The target is the glycine cleavage system H protein of an Actinomycetota bacterium: MIKYTETYEYIIVDGNVGTVGISGEASDKLGEIYLVELPEIGKSFAKGQEAAVIESVKSAADVYCPVGGNVIEINSALETKPELVSNSPLEDGWLFKIEIADTSELAELMDREEFKKHLNEES

The starting binder is a nanobody (VHH): QVQLQESGGGLVQPGGSLRLSCAASGRTSSIIATSWFRQAPGKEREFVAVASWRSGRTFYADSVQGRFTVSRDDAKNTVYLQMNSLKPEDTAVYYCAIIPSTGRGFSDQYWGQGTQVTVSS

This is the structural model for those sequences.
Amino acid sequence: MIKYTETYEYIIVDGNVGTVGISGEASDKLGEIYLVELPEIGKSFAKGQEAAVIESVKSAADVYCPVGGNVIEINSALETKPELVSNSPLEDGWLFKIEIADTSELAELMDREEFKKHLNEES
Amino acid sequence: QVQLQESGGGLVQPGGSLRLSCAASGRTSSIIATSWFRQAPGKEREFVAVASWRSGRTFYADSVQGRFTVSRDDAKNTVYLQMNSLKPEDTAVYYCAIIPSTGRGFSDQYWGQGTQVTVSS
């Protein structure tokens, strides 16, 4: 199951584990990404809390945690290959994984079709 | 709202050094990063360097890595590009740009007017 936020994050959910990244539409807006600041493993975030930062040669973005959770894994490849966020946003370019604290918060997020509508309204 | 003025360009011999300045005026609070781009005649504008003031990290194009350094003087709202070991290939108009904080999640750059750098014997 995949869900999207109003700020262009995605979460791929398997049980109570969520894999967080930014959508392909978000990575297209950023351009050449040179820096990804990932959260510390073991740190907890509330829904909508700033968990990571992405900086590109022309833009910068905060990454908000899609739902509340505790960080259990980070994508350490991004320390040396931040371009994976652009080149493979849904595959190799994931940012971090959380253990979801309250799965009922997922119902507040958008599915793919709602997210596409959101993108059109934001333009 | 933000005005950028580059200076410090000029003519220099190969192997020489120049220090470019980028003075910012207007509303300069909450600048996330400063970048430098250059454009040689008949070529597209290309990335040179960026410094994040939020994280303290820098990133350089491969062609300038180890030769160029970005720094900042907060008191003067001025950013510098120190260019060492200059080569004829570095000849271009150099532009500074800033990435301001917008509070919306994405920030786009503002550009300066450019300063000419010519490396020739």

Numbering is sequential along each chain, not by an antibody scheme. The site centres on the target's Val57-Lys58-Ser59 loop, flanked by strands bearing Tyr34, Glu55 and Ala60, with a helix nearby carrying Ala26, Lys29 and Leu30. The nanobody's CDR2 faces the Tyr34 and Glu55 side, while CDR3 covers the loop and reaches the helix. All structures and binding effects here are computed, not measured. Each design is built on, and compared with, the best so far, called the parent.

S55T + I99M is predicted to be deleterious. The binder's Ser55, in CDR2, only grazes the target's Leu35, Glu37 and Glu55, whereas Ile99, in CDR3, rests on the target's Lys58 and Ser59. Flexible methionine may fit there less well, but the variant cannot be placed reliably and neither change is tested alone.

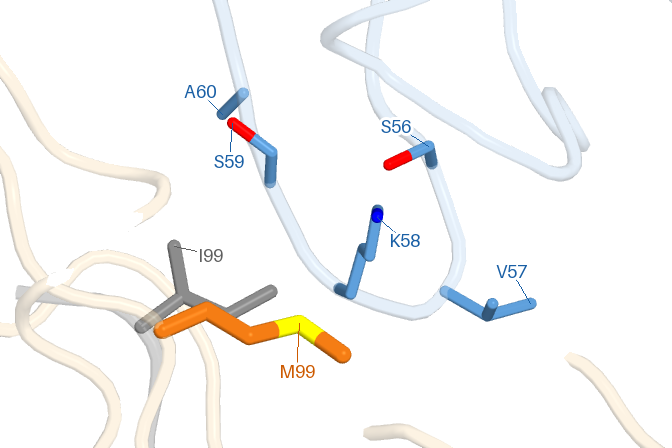
I99M overlaid on the parent's pose near target residues Ser56 to Ala60, with the old side chain gray, the new one orange and the target's residues blue. Only one of the repeated predictions is pictured each time, with dashes for its possible hydrogen bonds; the text follows the consensus of the predictions, so the two can differ.

With F59G, the nanobody is predicted to bind far more weakly. Its CDR2 residue Phe59 lies against the target's Tyr34 and Val57. Glycine has no side chain to offer and loosens the backbone, either of which could explain why no convincing complex emerges.

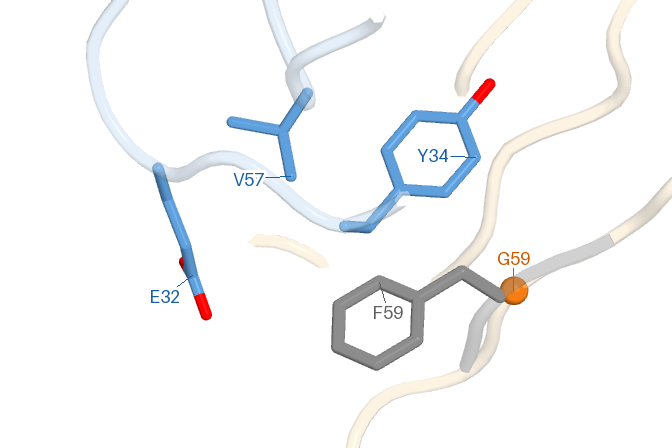
F59G overlaid on the parent's pose, beside the target's Glu32, Tyr34 and Val57.

S55T + F106S + D108A is predicted to weaken binding. In CDR3, Asp108 has no lasting contact, but Phe106 nestles among the target's Tyr8, Ala26, Lys29, Leu30 and Ala61. A small polar serine would leave that largely nonpolar patch uncovered. This is a plausible cause, though the changes are confounded and the new pose is uncertain.

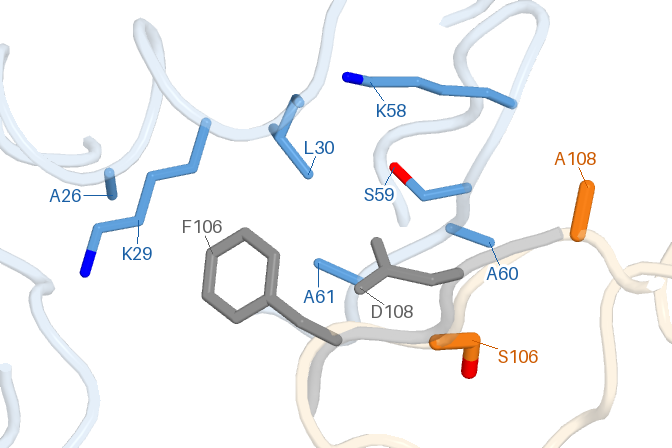
F106S + D108A, with the target's Ala26, Lys29, Leu30 and Lys58 to Ala61.

The single change S52K is predicted to be strongly deleterious. The binder's Ser52, in CDR2, hydrogen-bonds to the target's Glu55. Lysine might seem a natural partner for an acid, yet it yields no dependable pose, probably because it is too long for a space that suits a short hydroxyl group.

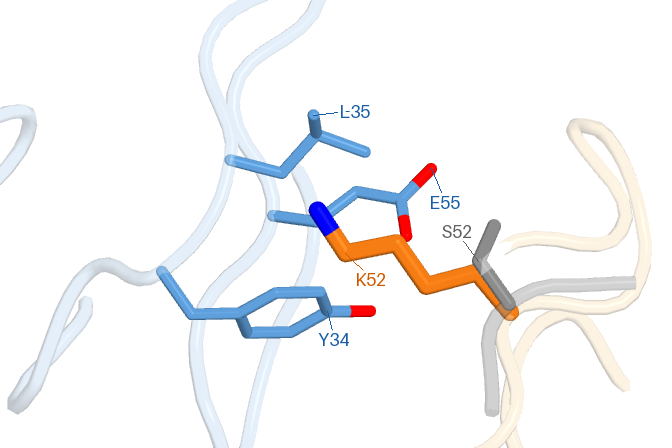
S52K overlaid on the parent's pose, near the target's Tyr34, Leu35 and Glu55.

Weaker binding is predicted for S55A + F59V. Alanine removes the hydroxyl of the binder's lightly engaged Ser55, and valine replaces the ring lying on the target's Tyr34 and Val57. Hydrophobic character alone may not suffice at position 59, but without a trustworthy pose the two effects cannot be separated.

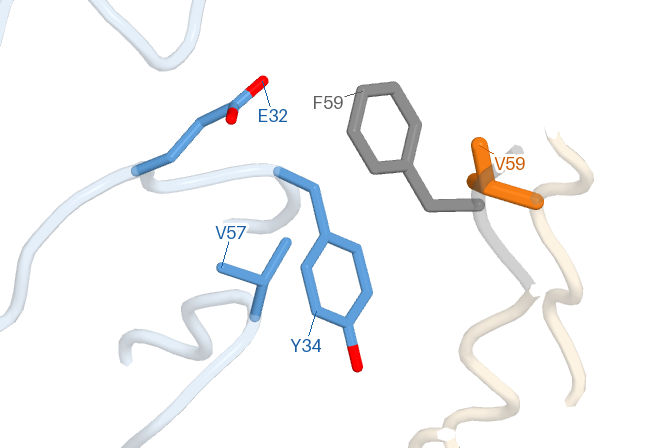
F59V beside the target's Glu32, Tyr34 and Val57.

A33W is also predicted to be deleterious. The binder's Ala33, in CDR1, just brushes the target's Tyr34. A light contact need not mean spare room: tryptophan probably crowds the interface, although the model offers no firm placement to check this.

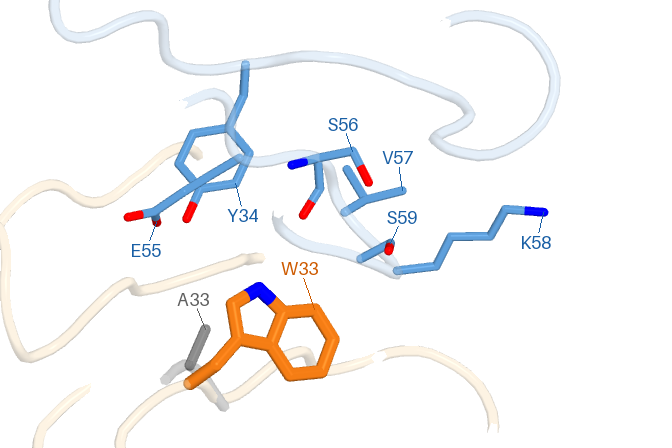
A33W overlaid on the parent's pose, near the target's Tyr34 and Glu55 to Ser59.

The design I32T + V50E + I99E is predicted to bind much more weakly. In the parent, Ile32 of CDR1 meets the target's Ala60, Val50 of CDR2 meets its Tyr34, and Ile99 meets its Lys58 and Ser59. All become polar or charged, and the pose becomes unreliable. Burying carboxylates is costly, which may outweigh any attraction to the target's Lys58.

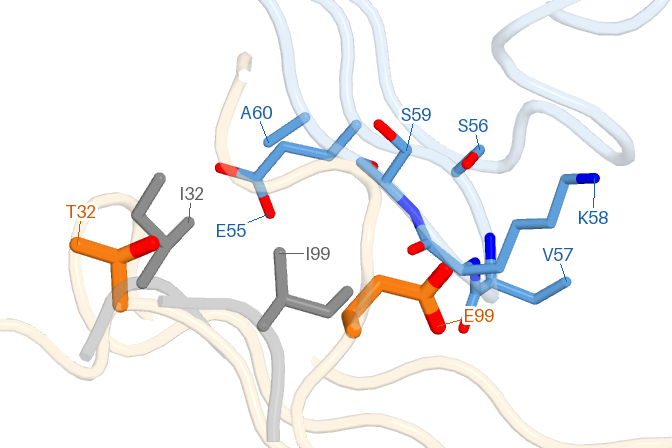
I32T + I99E overlaid on the parent's pose, along the target's Glu55 to Ala60.

F59P + S101L + F106Y is predicted to be beneficial and replaces the starting sequence as parent. In CDR3, Ser101 had no steady partner, whereas Leu101 settles on the target's Ala60 and Ala61. Tyr106 keeps the aromatic contact with the target's Tyr8 and helix, though not Ala61. Pro59 lets go of the target's Val57 but still touches Tyr34, so an aromatic ring is not essential there.

Elsewhere, the binder's Ile32 and Ser55 engage the target's Glu55, the latter by a hydrogen bond, and Arg57 reaches the target's Tyr34. The binder's Ser107 loses its backbone hydrogen bond to the target's Ser59. Leucine's added nonpolar contact is an appealing explanation, but credit belongs to the set.

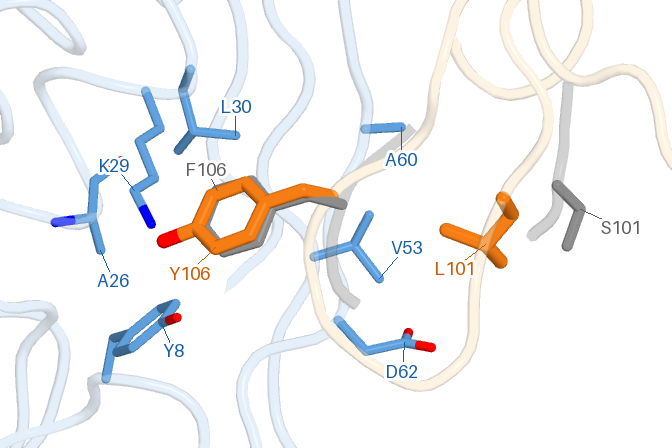
S101L + F106Y among the target's Tyr8, Ala26, Lys29, Leu30, Val53, Ala60 and Asp62.

For V50Y + T102H, the prediction is much weaker binding. The binder's Val50 now sits against the target's Tyr34 and Val57, while Thr102 in CDR3 only skims the target's Ala60 and Asp62. No credible pose results. Tyrosine may overfill valine's space, though histidine could contribute too.

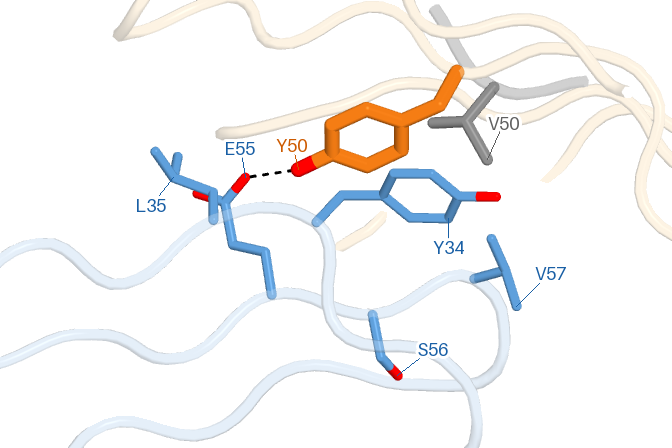
V50Y near the target's Tyr34, Leu35 and Glu55 to Val57.

S35L + S55R is predicted to be severely deleterious. The binder's Ser35, in CDR1, lies at the edge of the target's Val57, and the binder's Ser55 hydrogen-bonds to the target's Glu55. Both replacements are much larger, so crowding could explain the lack of a settled pose, despite arginine's complementary charge.

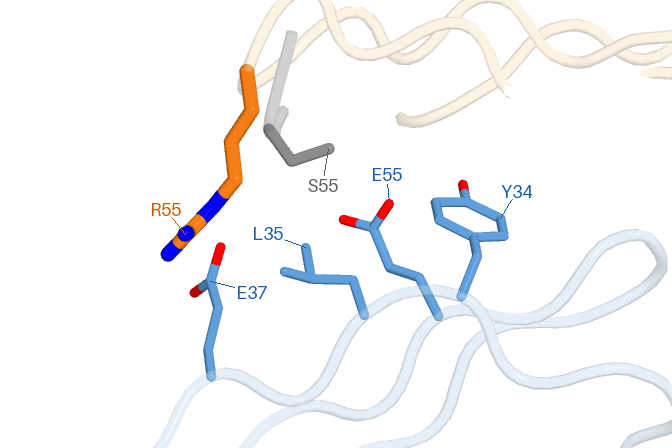
S55R overlaid on the parent's pose, near the target's Tyr34, Leu35, Glu37 and Glu55.

P100A + T102P + G103D is predicted to bind more tightly and becomes the parent. These CDR3 positions keep their old contacts: 100 and 102 stay in slight touch around the target's Ala60, and 103 retains a backbone hydrogen bond to the target's Tyr64. The gain appears at the binder's Ser107, which now hydrogen-bonds to the target's Ser59 and Ala60 backbone. Moving the proline and removing a glycine may favor a better-fitting loop shape.

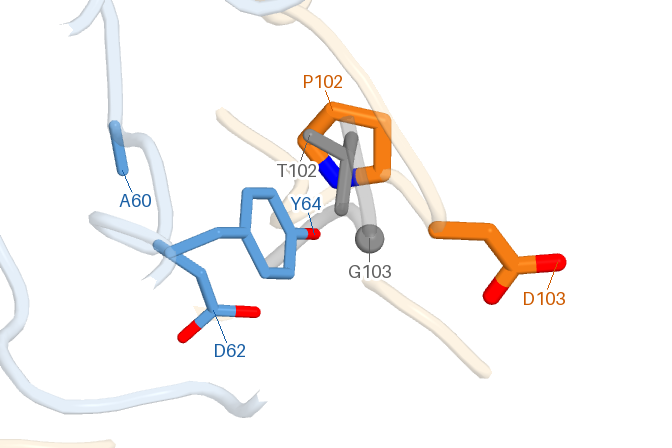
T102P + G103D beside the target's Ala60, Asp62 and Tyr64.

P59F + I99T is predicted to lower affinity. The binder's restored Phe59 touches the target's Glu32 and Val57 as well as Tyr34, but Thr99 keeps only the target's Ser59, giving up Lys58 and Ala60. The binder's Arg54 and Ser55 also lose their bonds to the target's Glu55, and Arg57 leaves Tyr34. The ring's wider reach apparently does not offset these losses.

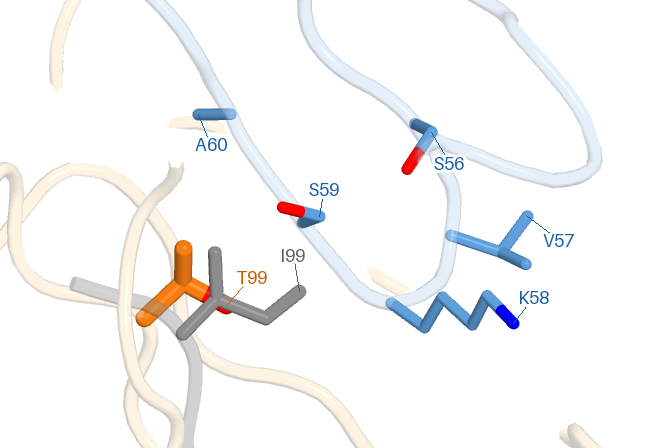
I99T along the target's Ser56 to Ala60.

Tighter binding is predicted for Q109E, which is carried forward. The binder's Gln109, in CDR3, lay against the target's Lys58 and hydrogen-bonded to its backbone. Glutamate, nearly the same shape, stays alongside and trades that bond for a salt bridge. The binder's Ile99 also reaches the target's Val57, while Ser107 loses some hydrogen bonds. Since this change stands alone, charge pairing is a well-supported inference.

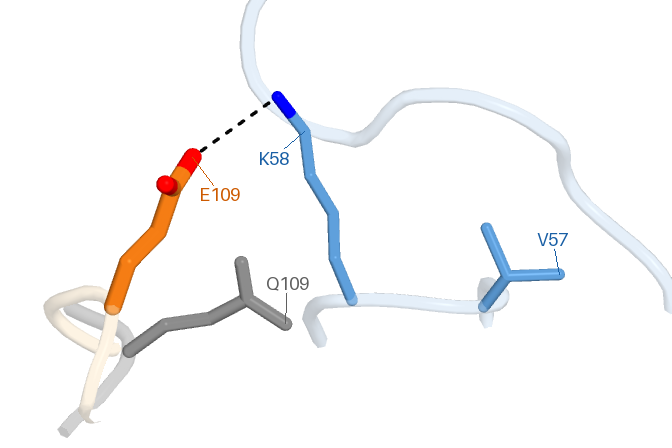
Q109E beside the target's Val57 and Lys58.

A100E + G105S is predicted to be beneficial and gives the new parent. Both CDR3 positions touch only lightly near the target's Ala60, before and after. Elsewhere, the binder's framework Phe37 gains contact with the target's Lys58, and Arg104 leaves the target's Thr7 and hydrogen-bonds to its Gly48 backbone. However, the binder's Ile99 slips off the target's Val57, and Asp103 loses its backbone bond to Tyr64 and approaches the like-charged Glu50 of the target. These mixed shifts do not clearly explain the improvement.

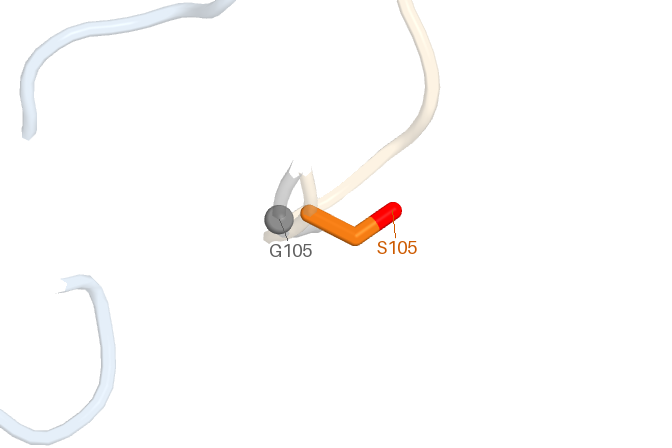
G105S, with no target residue close enough to be drawn.

L101V + P102R + Y106V is predicted to bind far more weakly. The binder's Leu101 spanned the target's Val53 and Ala60 to Asp62, but valine reaches only Ala60. Val106 abandons the target's Tyr8 and helix for Lys58 and Ser59, and the binder's Phe37 loses the target loop. Arg102 adds a backbone hydrogen bond to the target's Ala60, seemingly too little to make up for the lost nonpolar contact.

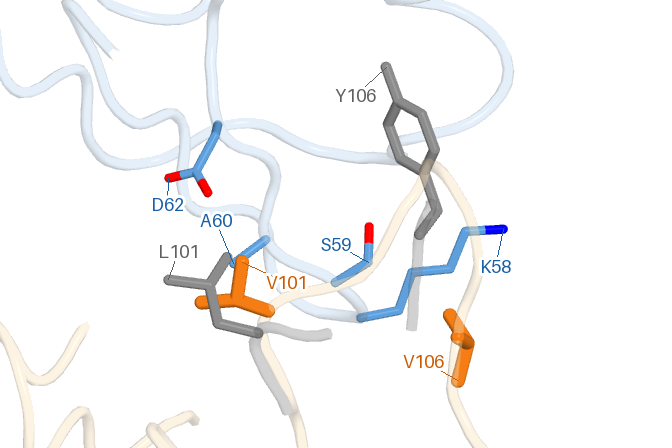
L101V + Y106V with the parent overlaid on the new pose, near the target's Lys58, Ser59, Ala60 and Asp62.

The best design overall carries F59P + P100E + S101L + T102P + G103D + G105S + F106Y + Q109E. It has a confidently modelled interface and is predicted to bind far more tightly than the start: QVQLQESGGGLVQPGGSLRLSCAASGRTSSIIATSWFRQAPGKEREFVAVASWRSGRTPYADSVQGRFTVSRDDAKNTVYLQMNSLKPEDTAVYYCAIIELPDRSYSDEYWGQGTQVTVSS

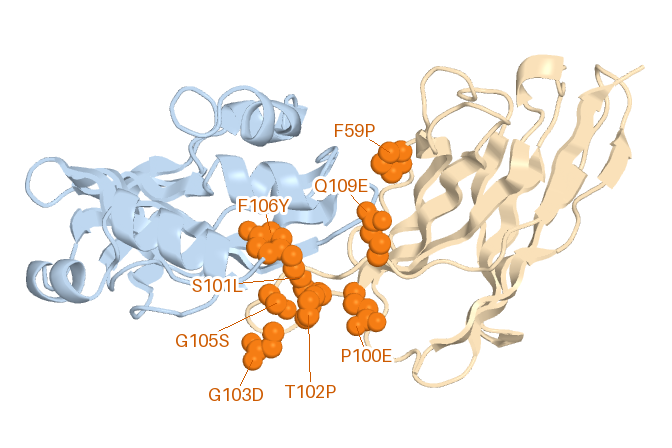
The final complex, with the target pale blue, the binder pale orange and side chains that differ from the start as orange spheres.

Against this target, the predictions favor substantial nonpolar side chains in CDR3: isoleucine at 99 on the target's Lys58 to Ala60, leucine at 101 across its Val53 and Ala60 to Asp62, and an aromatic ring at 106 against its Tyr8 and helix. They also favor glutamate at binder position 109 for the target's Lys58, and keeping Ser107 to hydrogen-bond with the target's Ser59. In CDR2, the preferred pattern is compact Val50 and Pro59 against the target's Tyr34, with small serines at 52 and 55 and Arg54 engaging the target's Glu55.

The clearest things to avoid are tryptophan at binder position 33, lysine at 52 and glycine at 59. Bulk at 35, 50 or 55, acids at 50 or 99, and smaller side chains at 99, 101 or 106 also look unfavorable, though that evidence comes only from combined changes.